# Mutating a minibinder against 3,4-dihydroxyphenylacetate 2,3-dioxygenase

The target was 3,4-dihydroxyphenylacetate 2,3-dioxygenase.

Target sequence: MGEIVGAGILAHSPTIMLPPDVRYELNEGREISLVPALARLRAEVFERLDYDTVVVFDSHWATTVEFVIAAQAHRAGLYTSEELPRGMRQIPYSFPGDPELAHATAGFAARHGTWITPIEDPFLPIHYATVNLWHHLGVPGKRWLGIGCCQTADVEDNLRLGRALADGIAATDRRVLLIASGAFSHTFWSLRELRDHEASDPVHVRTPQGRAADERRIAWMERGDHASVLAGMPDFLRHKPEARFGHYLMMLGALGEERCTAPGRLVGEYENATGTGQAHVWFDRPAGGWTAPDAPASRLADPHSRVADPHTSRGRAE

Starting binder: DPLRKAEIIALSFSIDSFYDEDKARRIAEFLLKVIEEHKDKMTDIQLRRFTADYKFFYNASKGEVF

Predicted complex (target, then binder):
Amino acid sequence: MGEIVGAGILAHSPTIMLPPDVRYELNEGREISLVPALARLRAEVFERLDYDTVVVFDSHWATTVEFVIAAQAHRAGLYTSEELPRGMRQIPYSFPGDPELAHATAGFAARHGTWITPIEDPFLPIHYATVNLWHHLGVPGKRWLGIGCCQTADVEDNLRLGRALADGIAATDRRVLLIASGAFSHTFWSLRELRDHEASDPVHVRTPQGRAADERRIAWMERGDHASVLAGMPDFLRHKPEARFGHYLMMLGALGEERCTAPGRLVGEYENATGTGQAHVWFDRPAGGWTAPDAPASRLADPHSRVADPHTSRGRAE
Amino acid sequence: DPLRKAEIIALSFSIDSFYDEDKARRIAEFLLKVIEEHKDKMTDIQLRRFTADYKFFYNASKGEVF
Repeated sequence: MGEIVGAGILAHSPTIMLPPDVRYELNEGREISLVPALARLRAEVFERLDYDTVVVFDSHWATTVEFVIAAQAHRAGLYTSEELPRGMRQIPYSFPGDPELAHATAGFAARHGTWITPIEDPFLPIHYATVNLWHHLGVPGKRWLGIGCCQTADVEDNLRLGRALADGIAATDRRVLLIASGAFSHTFWSLRELRDHEASDPVHVRTPQGRAADERRIAWMERGDHASVLAGMPDFLRHKPEARFGHYLMMLGALGEERCTAPGRLVGEYENATGTGQAHVWFDRPAGGWTAPDAPASRLADPHSRVADPHTSRGRAE
Repeated sequence: DPLRKAEIIALSFSIDSFYDEDKARRIAEFLLKVIEEHKDKMTDIQLRRFTADYKFFYNASKGEVF
């Protein structure tokens, strides 16, 4: 039986690929927290847990009408960013894929009313949302594969992708780490303004309202309140989260959606990168699993005022 | 081959392709031409992909992306 053994939303910001002296210069003489946080995650999770495959929900890999999943047996090459070629140029990468998991996941698409295309083409472009995190977290011999973000997917479409992935994991007996690779609010300073806003201090996030929205989601995640994150998606979309938060939503679809109660831990700090809100939030697998025990209908009369809007199966309601 | 070029766009574009309005406009114009000139050679799946891509990049060329 397959298992998800850990999950997280992780920042892949280009700043984590800069040389240390450049990071210090841009950050008022101090290291950004995102880099040592990845080193801690590597040591505590990626080097210690028993898993076969890392699955990356890649917020830089875009499609319009279908989801796509990498099905190559191996990916290798030199990555150069078209967006930031001076900062990310000729970055070597090499890792085994997991085509068995990819094809199994795609095979469950119809069951979930979604469309997933497995891609075996060895020349398909790779994106730095995967490359940057593999650079920091990759352990020799572990498989990695990406899943692209569909730009027209709504909340439910992203959740359906995650359900198909969970079925693929079960069908292939894989032990998997999930990475939602991407930011929270994602609005940039203009080039002219950027030089005044390069430091990691959250005061530099493009808007105070976007920062507040990001910090609220992090607080919900820390409490395991994924139901509030999900219910709050219409409001959060006003703050333009990266990939419409599809990277997180696909991950949550595999973890039980609003029934997921796994508490997150902030690793490092919430930080600015070019106006965007960046954080690493990691969810260790709870001893009881990713979901709360099914709440019987008899527990629907919780007297506390809470928002439990999108689904009825939990009895509510808070 | 214009059909292959359109298919690679449909299966793997990056975020800079839709934040750059001029690039988005050129992609939209290319896709419309491919659909108009090669529709009879397309599968139903390809037509669905390219039509969705055209609409997306057309809107992006007007600054309507998110």

All structures and binding changes described here were predicted computationally, and none was measured.

## 1. A10L and I45V

The A10L/I45V variant lost predicted affinity against the starting binder, which remained the baseline. Binder A10, in helix 1, had made no steady target contact, while I45, in helix 4, had rested against target W115. The variant could not be placed reliably. The shorter valine may have covered the tryptophan less well, but the added bulk at position 10 could also have been responsible.

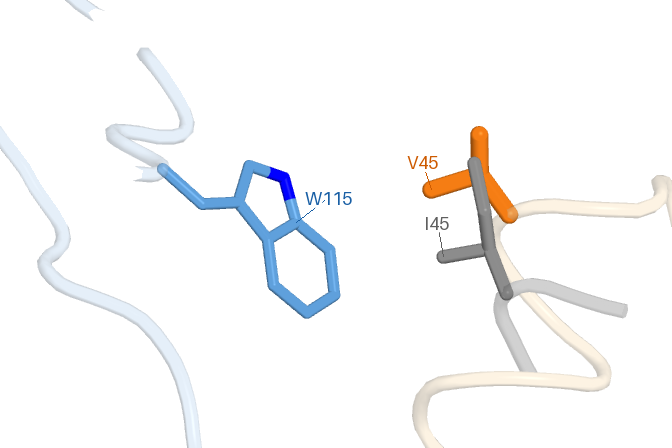
I45V is shown beside target W115, with the old side chain in gray, the new one in orange and the target in blue. These views use one predicted model apiece and draw its polar contacts as dashes; the text counts only contacts that most of the models share.

## 2. L11Y and D53S

For L11Y/D53S, the computed result was a loss of binding relative to the baseline. Binder L11, in helix 1, had lain against target E66 and I119 and hydrogen-bonded through its backbone to W61. Binder D53, in helix 4, had hydrogen-bonded to target T64. No dependable pose emerged, so crowding by the larger tyrosine was only one possible cause. Neither mutation was kept.

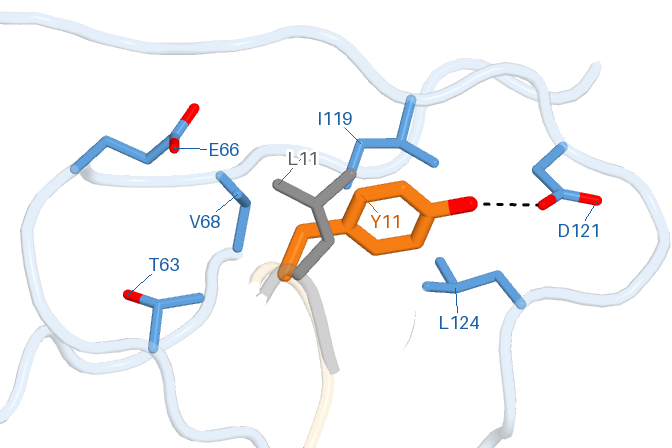
L11Y is shown among target E66, V68, I119 and L124.

## 3. Y19T and F56S

With Y19T and F56S, modelled binding appeared greatly diminished, and both were dropped. Binder Y19, in helix 2, had lacked a steady partner, whereas F56, in helix 4, had covered target T64. Serine offers little of phenylalanine's nonpolar surface, which may have mattered, although the pose was uncertain and Y19T could have contributed.

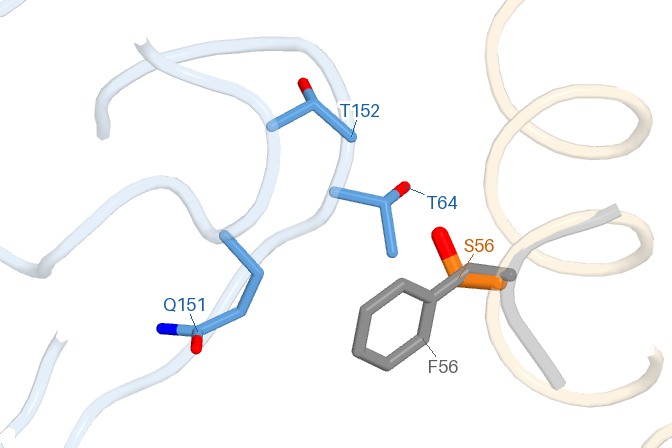
F56S is overlaid on the earlier pose near target T64, Q151 and T152.

## 4. I15R and D53E

The binder carrying I15R and D53E was predicted to underperform the baseline by a wide margin and was set aside. Binder I15, in helix 2, had sat against target H60, and binder D53 had bonded to target T64. Both replacements were longer, and arginine put a charge at a nonpolar contact. Without a reliable pose, neither explanation could be checked.

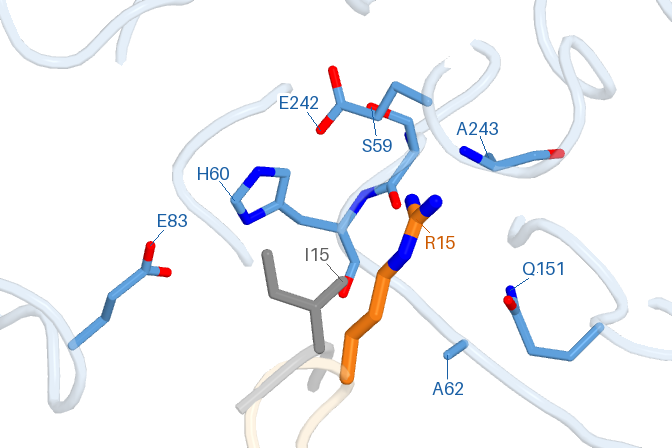
I15R is overlaid on the earlier pose near target S59, H60, A62 and Q151.

## 5. R49H

The R49H variant lost predicted affinity, so arginine stayed. From helix 4, binder R49 had formed a salt bridge with target E66 and leaned against W115. Histidine is shorter and mostly uncharged at neutral pH, so it probably could not replace that ion pair, though its own contacts were unresolved.

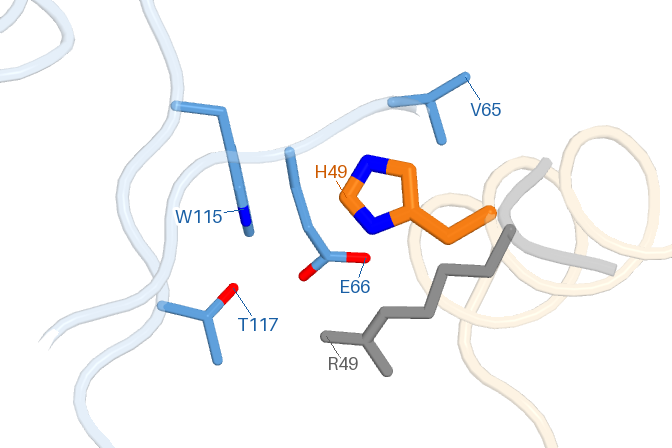
R49H is shown with target V65, E66, W115 and T117.

## 6. L11K and F13Q

For L11K/F13Q, predicted binding came out below the baseline, and neither was retained. Binder L11 had touched target I119, while F13, in the binder loop after helix 1, had shared a backbone hydrogen bond with target A62. The variant had no convincing placement. Since glutamine can make the same backbone bond, lost hydrophobic surface at either position seemed a likelier cause.

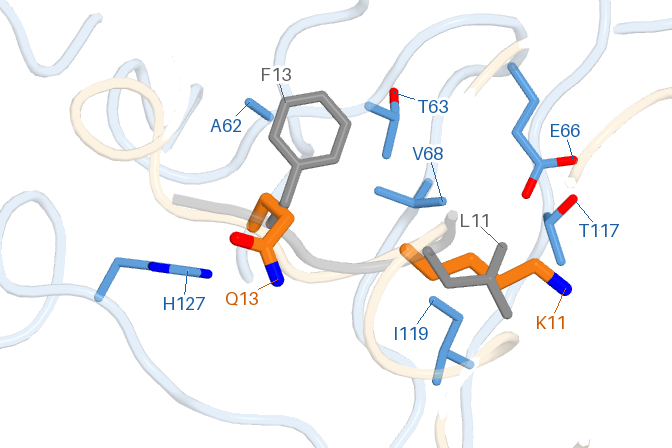
L11K and F13Q are shown near target A62, T63, E66 and I119.

## 7. I15R and R49N

In the presence of I15R and R49N, computed binding appeared sharply diminished, leaving the baseline unchanged. The pair removed both the binder isoleucine against target H60 and the positive charge paired with target E66. No trustworthy complex was obtained. Both variants containing I15R so far had fallen steeply, which cast suspicion on it without isolating it.

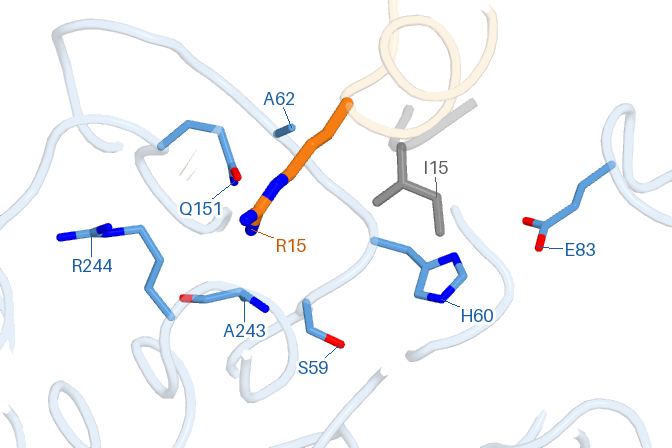
I15R is superimposed on the earlier pose beside target H60, E83, Q151 and R244.

## 8. I45L and D53S

The binder carrying I45L and D53S roughly matched the baseline in predicted binding and was not adopted. Binder L45 still met target W115, and S53 kept the hydrogen bond to target T64, suggesting that this bond needed no negative charge. Elsewhere, binder I8 reached target P125 and binder S12 bonded to target W61, with no net benefit.

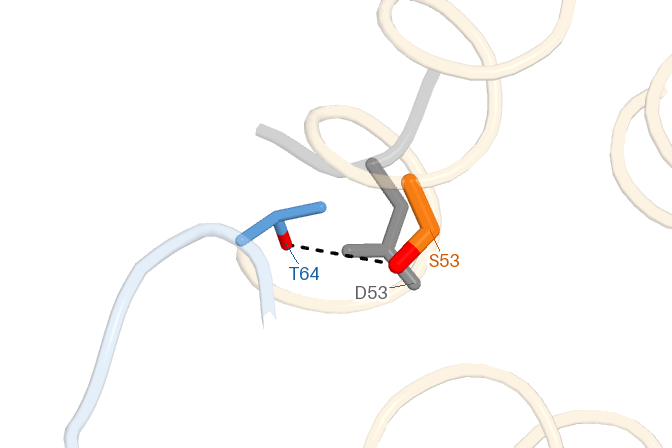
D53S is shown beside target T64.

## 9. I8R

The I8R variant gained a great deal of predicted affinity and became the baseline. Binder I8, in helix 1, had made no steady contact. Arginine formed a salt bridge with target D121, lay against F123 and hydrogen-bonded to that residue's backbone. Its length and charge apparently engaged an acidic site that isoleucine could not use. Binder S12 also gained packing and a hydrogen bond with target W61, and binder Y19 bonded to target H186.

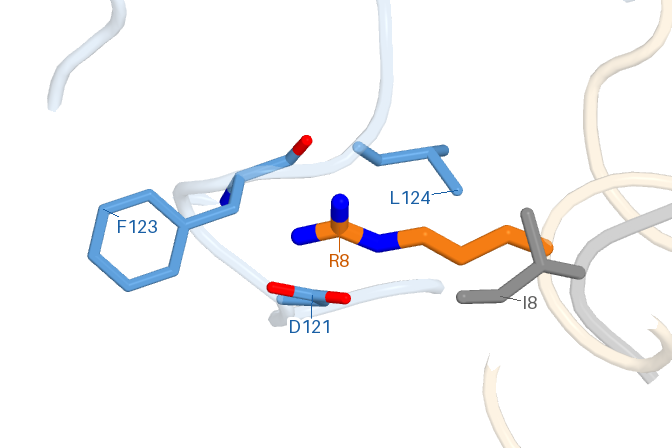
I8R is shown with target D121, F123 and L124.

## 10. F18L and I45L

For F18L/I45L, the computed result was a gain in binding, and both joined the baseline. In helix 2, binder L18 gave up the contact F18 had made with target Q151, while binder L45 stayed on target W115.

Binder S12 picked up target P125, and binder F56 picked up target T152. However, binder F13 left target Q151, and the hydrogen bonds from binder R8 and Y19 to target F123 and H186, respectively, disappeared. This mixed exchange did not clearly explain the gain or single out either mutation.

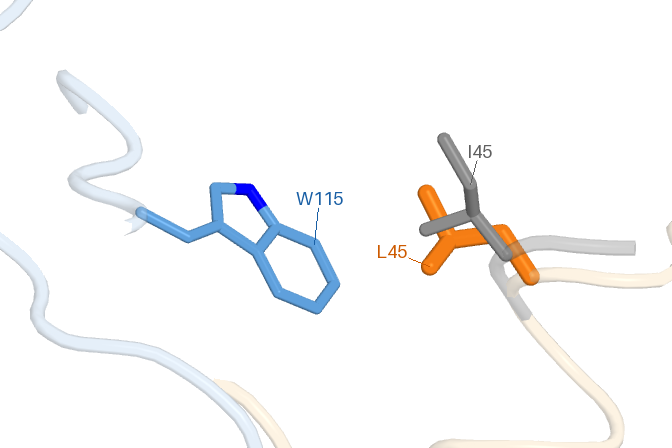
I45L is shown against target W115.

## 11. F13W and A52S

With F13W and A52S, modelled binding appeared essentially unaffected, so the baseline stood. Binder W13 preserved the backbone bond to target A62 and traded packing against T63 for Q151. In helix 4, binder A52 had only grazed target T64 and V65, whereas serine hydrogen-bonded to T64. The site seemed to accept a larger ring, and the new bond may merely have replaced one to water.

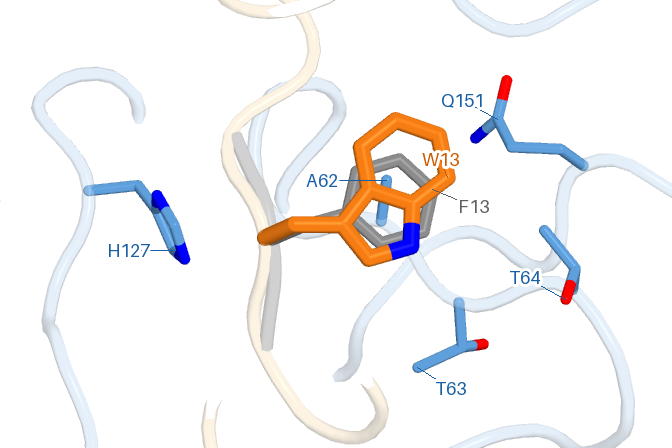
F13W is shown among target A62, T63, T64 and Q151.

## 12. K23R and R49D

The binder carrying K23R and R49D fell far short of the baseline in predicted binding and was discarded. Binder K23, in helix 3, had formed salt bridges with target E82 and E83, as binder R49 had with target E66. K23R conserved its charge, while R49D put an acid where it could face another acid. Repulsion was therefore the likelier explanation, though the variant's pose was unreliable.

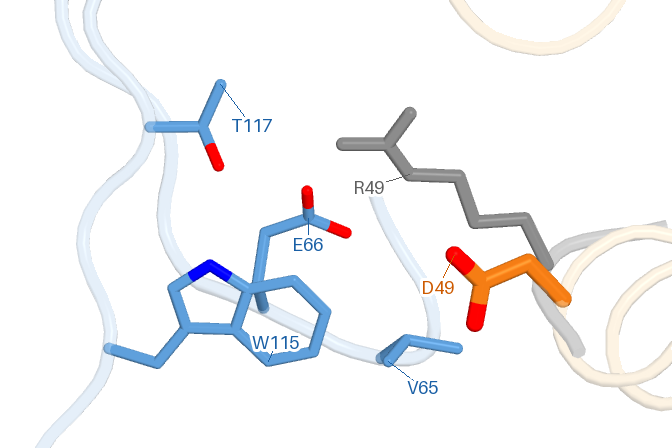
R49D is overlaid on the earlier pose near target V65, E66 and W115.

## 13. R8K and I15H

The R8K/I15H variant kept about the same predicted affinity and was not carried forward. Binder K8 lost the salt bridge to target D121. Binder H15 retained isoleucine's packing and backbone bond with target H60, left Q151, and added hydrogen bonds to target E242 and the S59 backbone. Those additions may have offset the missing bridge, or both mutations may have had little effect.

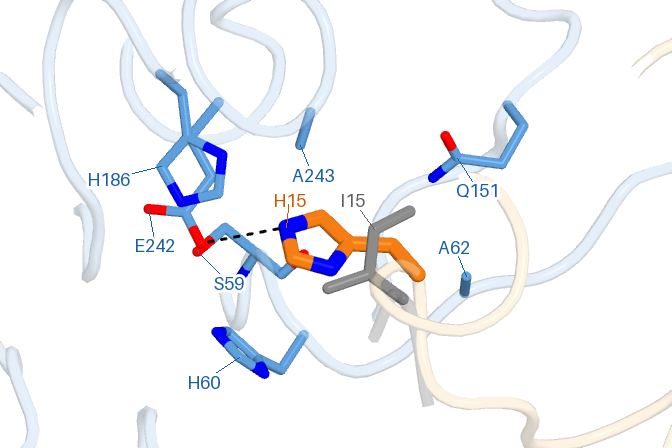
I15H is shown with target S59, H60, Q151 and E242.

## 14. R8E

For R8E, the prediction was weaker binding than the baseline, so R8 stayed. Glutamate gave up the salt bridge to target D121 and settled against P125. Binder S12 lost its packing with target P125, as did binder F56 with target T152. This single charge reversal supported the idea that the site preferred a positive partner.

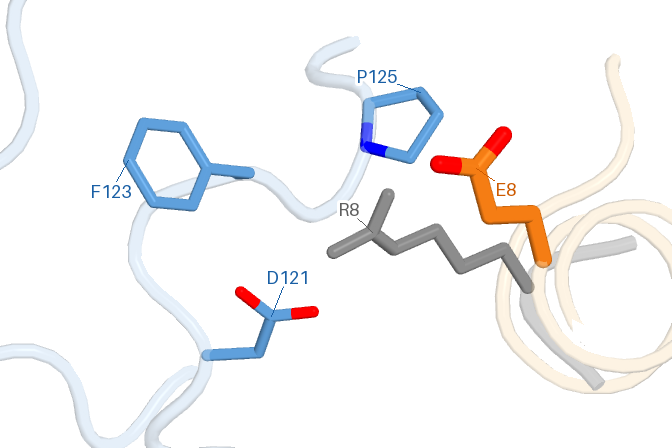
R8E is shown near target D121, F123 and P125.

## 15. F13Y and S14D

In the presence of F13Y and S14D, computed binding appeared enhanced, and both loop mutations entered the baseline. Binder Y13 kept the backbone bond to target A62 and the packing with A62 and T63, while its T64 contact became a hydrogen bond. Binder S14 had only brushed the target, but D14 hydrogen-bonded to target H60 and rested against H127.

Binder I15 and A52 also gained packing with target A62 and T64, respectively. Adding polar partners while preserving the ring plausibly helped, although the two contributions were not separated.

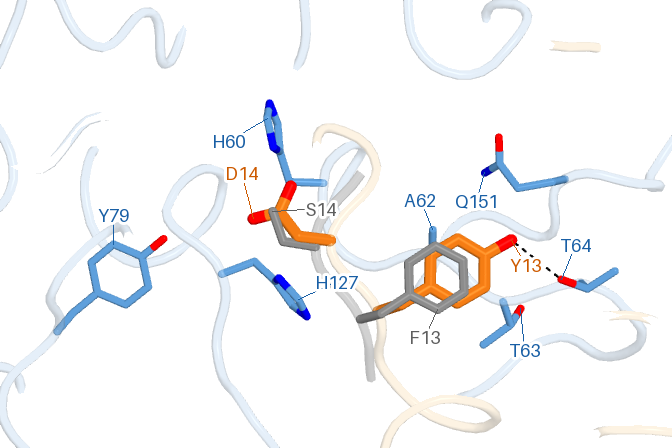
F13Y and S14D are shown with target H60, A62, T64 and H127.

## 16. R8F and D14T

The binder carrying R8F and D14T was predicted to bind less well than the baseline and was not kept. Binder F8 spread across target D121, F123, L124 and P125 but could form no salt bridge. Binder T14 lost the hydrogen bond to target H60 and made only glancing contacts.

Among other shifts, binder Y13 bonded to the target T63 backbone, while binder K23 lost its bridge to target E82. The broader packing apparently did not repay the lost polar interactions.

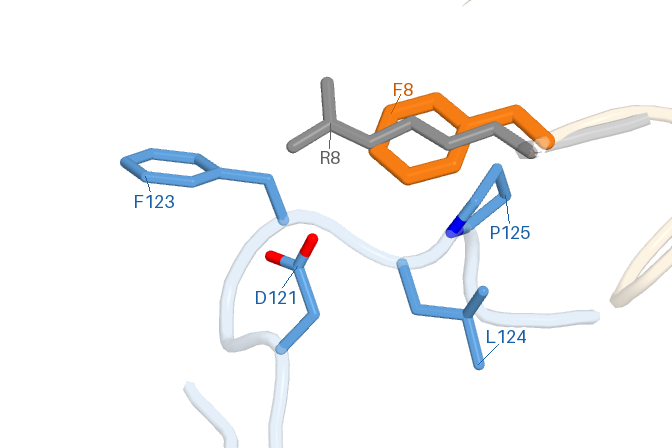
R8F is shown beside target D121, F123, L124 and P125.

## 17. S12M and Y13E

The S12M/Y13E variant suffered a large loss of predicted affinity and was rejected. Binder S12 had nestled against target W61, L124 and P125, hydrogen-bonding to W61, H127 and the P125 backbone. Binder Y13 had lain along target A62 and T63 and bonded to T64. Methionine may have been too bulky, and glutamate removed the ring, but no credible pose was available to distinguish these causes.

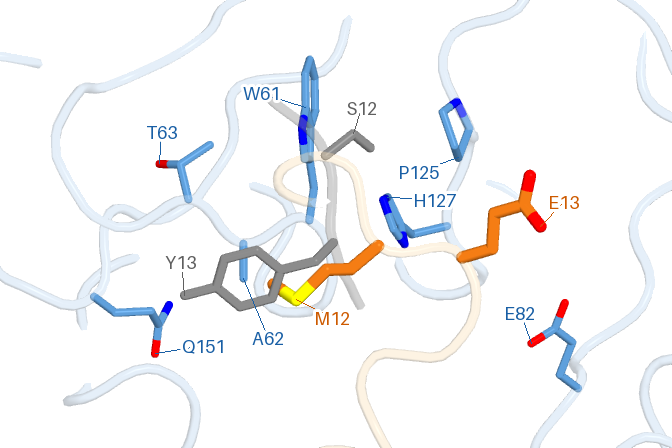
S12M and Y13E are overlaid on the earlier pose near target W61, A62, P125 and H127.

## The best design and what the target wanted

The best design was variant 15, which carried I8R, F13Y, S14D, F18L and I45L. Its interface was modelled with confidence, and its predicted binding was far better than that of the starting binder.

Final sequence: DPLRKAERIALSYDIDSLYDEDKARRIAEFLLKVIEEHKDKMTDLQLRRFTADYKFFYNASKGEVF

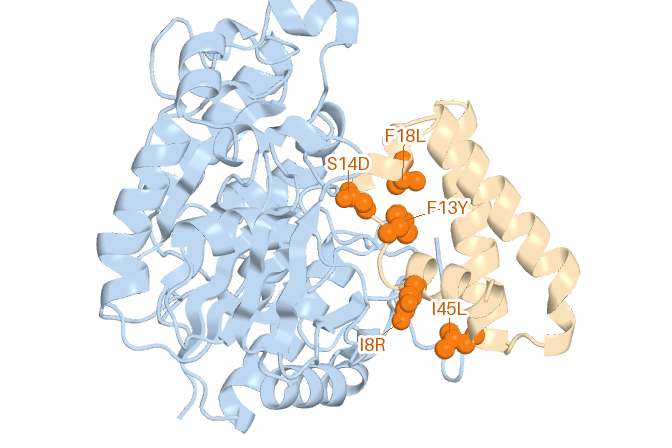
The final complex is shown with the target in pale blue, the binder in pale orange and the side chains that differ from the start as orange spheres.

The predictions favored positive binder side chains opposite the target's acids. The clearest cases, each tested by single mutations, were R8 facing target D121 and R49 facing target E66. Binder K23 made similar bridges to target E82 and E83.

They also favored a close fit of binder residues 11 to 15 along target H60 to T64, held partly by backbone hydrogen bonds. On the evidence of paired mutations, that meant leucine at 11, a small polar serine at 12, an aromatic ring at 13 (best as tyrosine alongside aspartate at 14), and isoleucine or possibly histidine at 15. In binder helix 4, the preferred designs had leucine or isoleucine at 45 against target W115, with a short hydrogen-bonding residue at 53 and phenylalanine at 56 against target T64.

The predictions argued against an acid at binder position 8 or giving up the positive charge at 49. Less certainly, because the mutations came in pairs, they also disfavored tyrosine or lysine at 11, bulk at 12, arginine at 15, valine at 45 and removal of the rings at 13 and 56.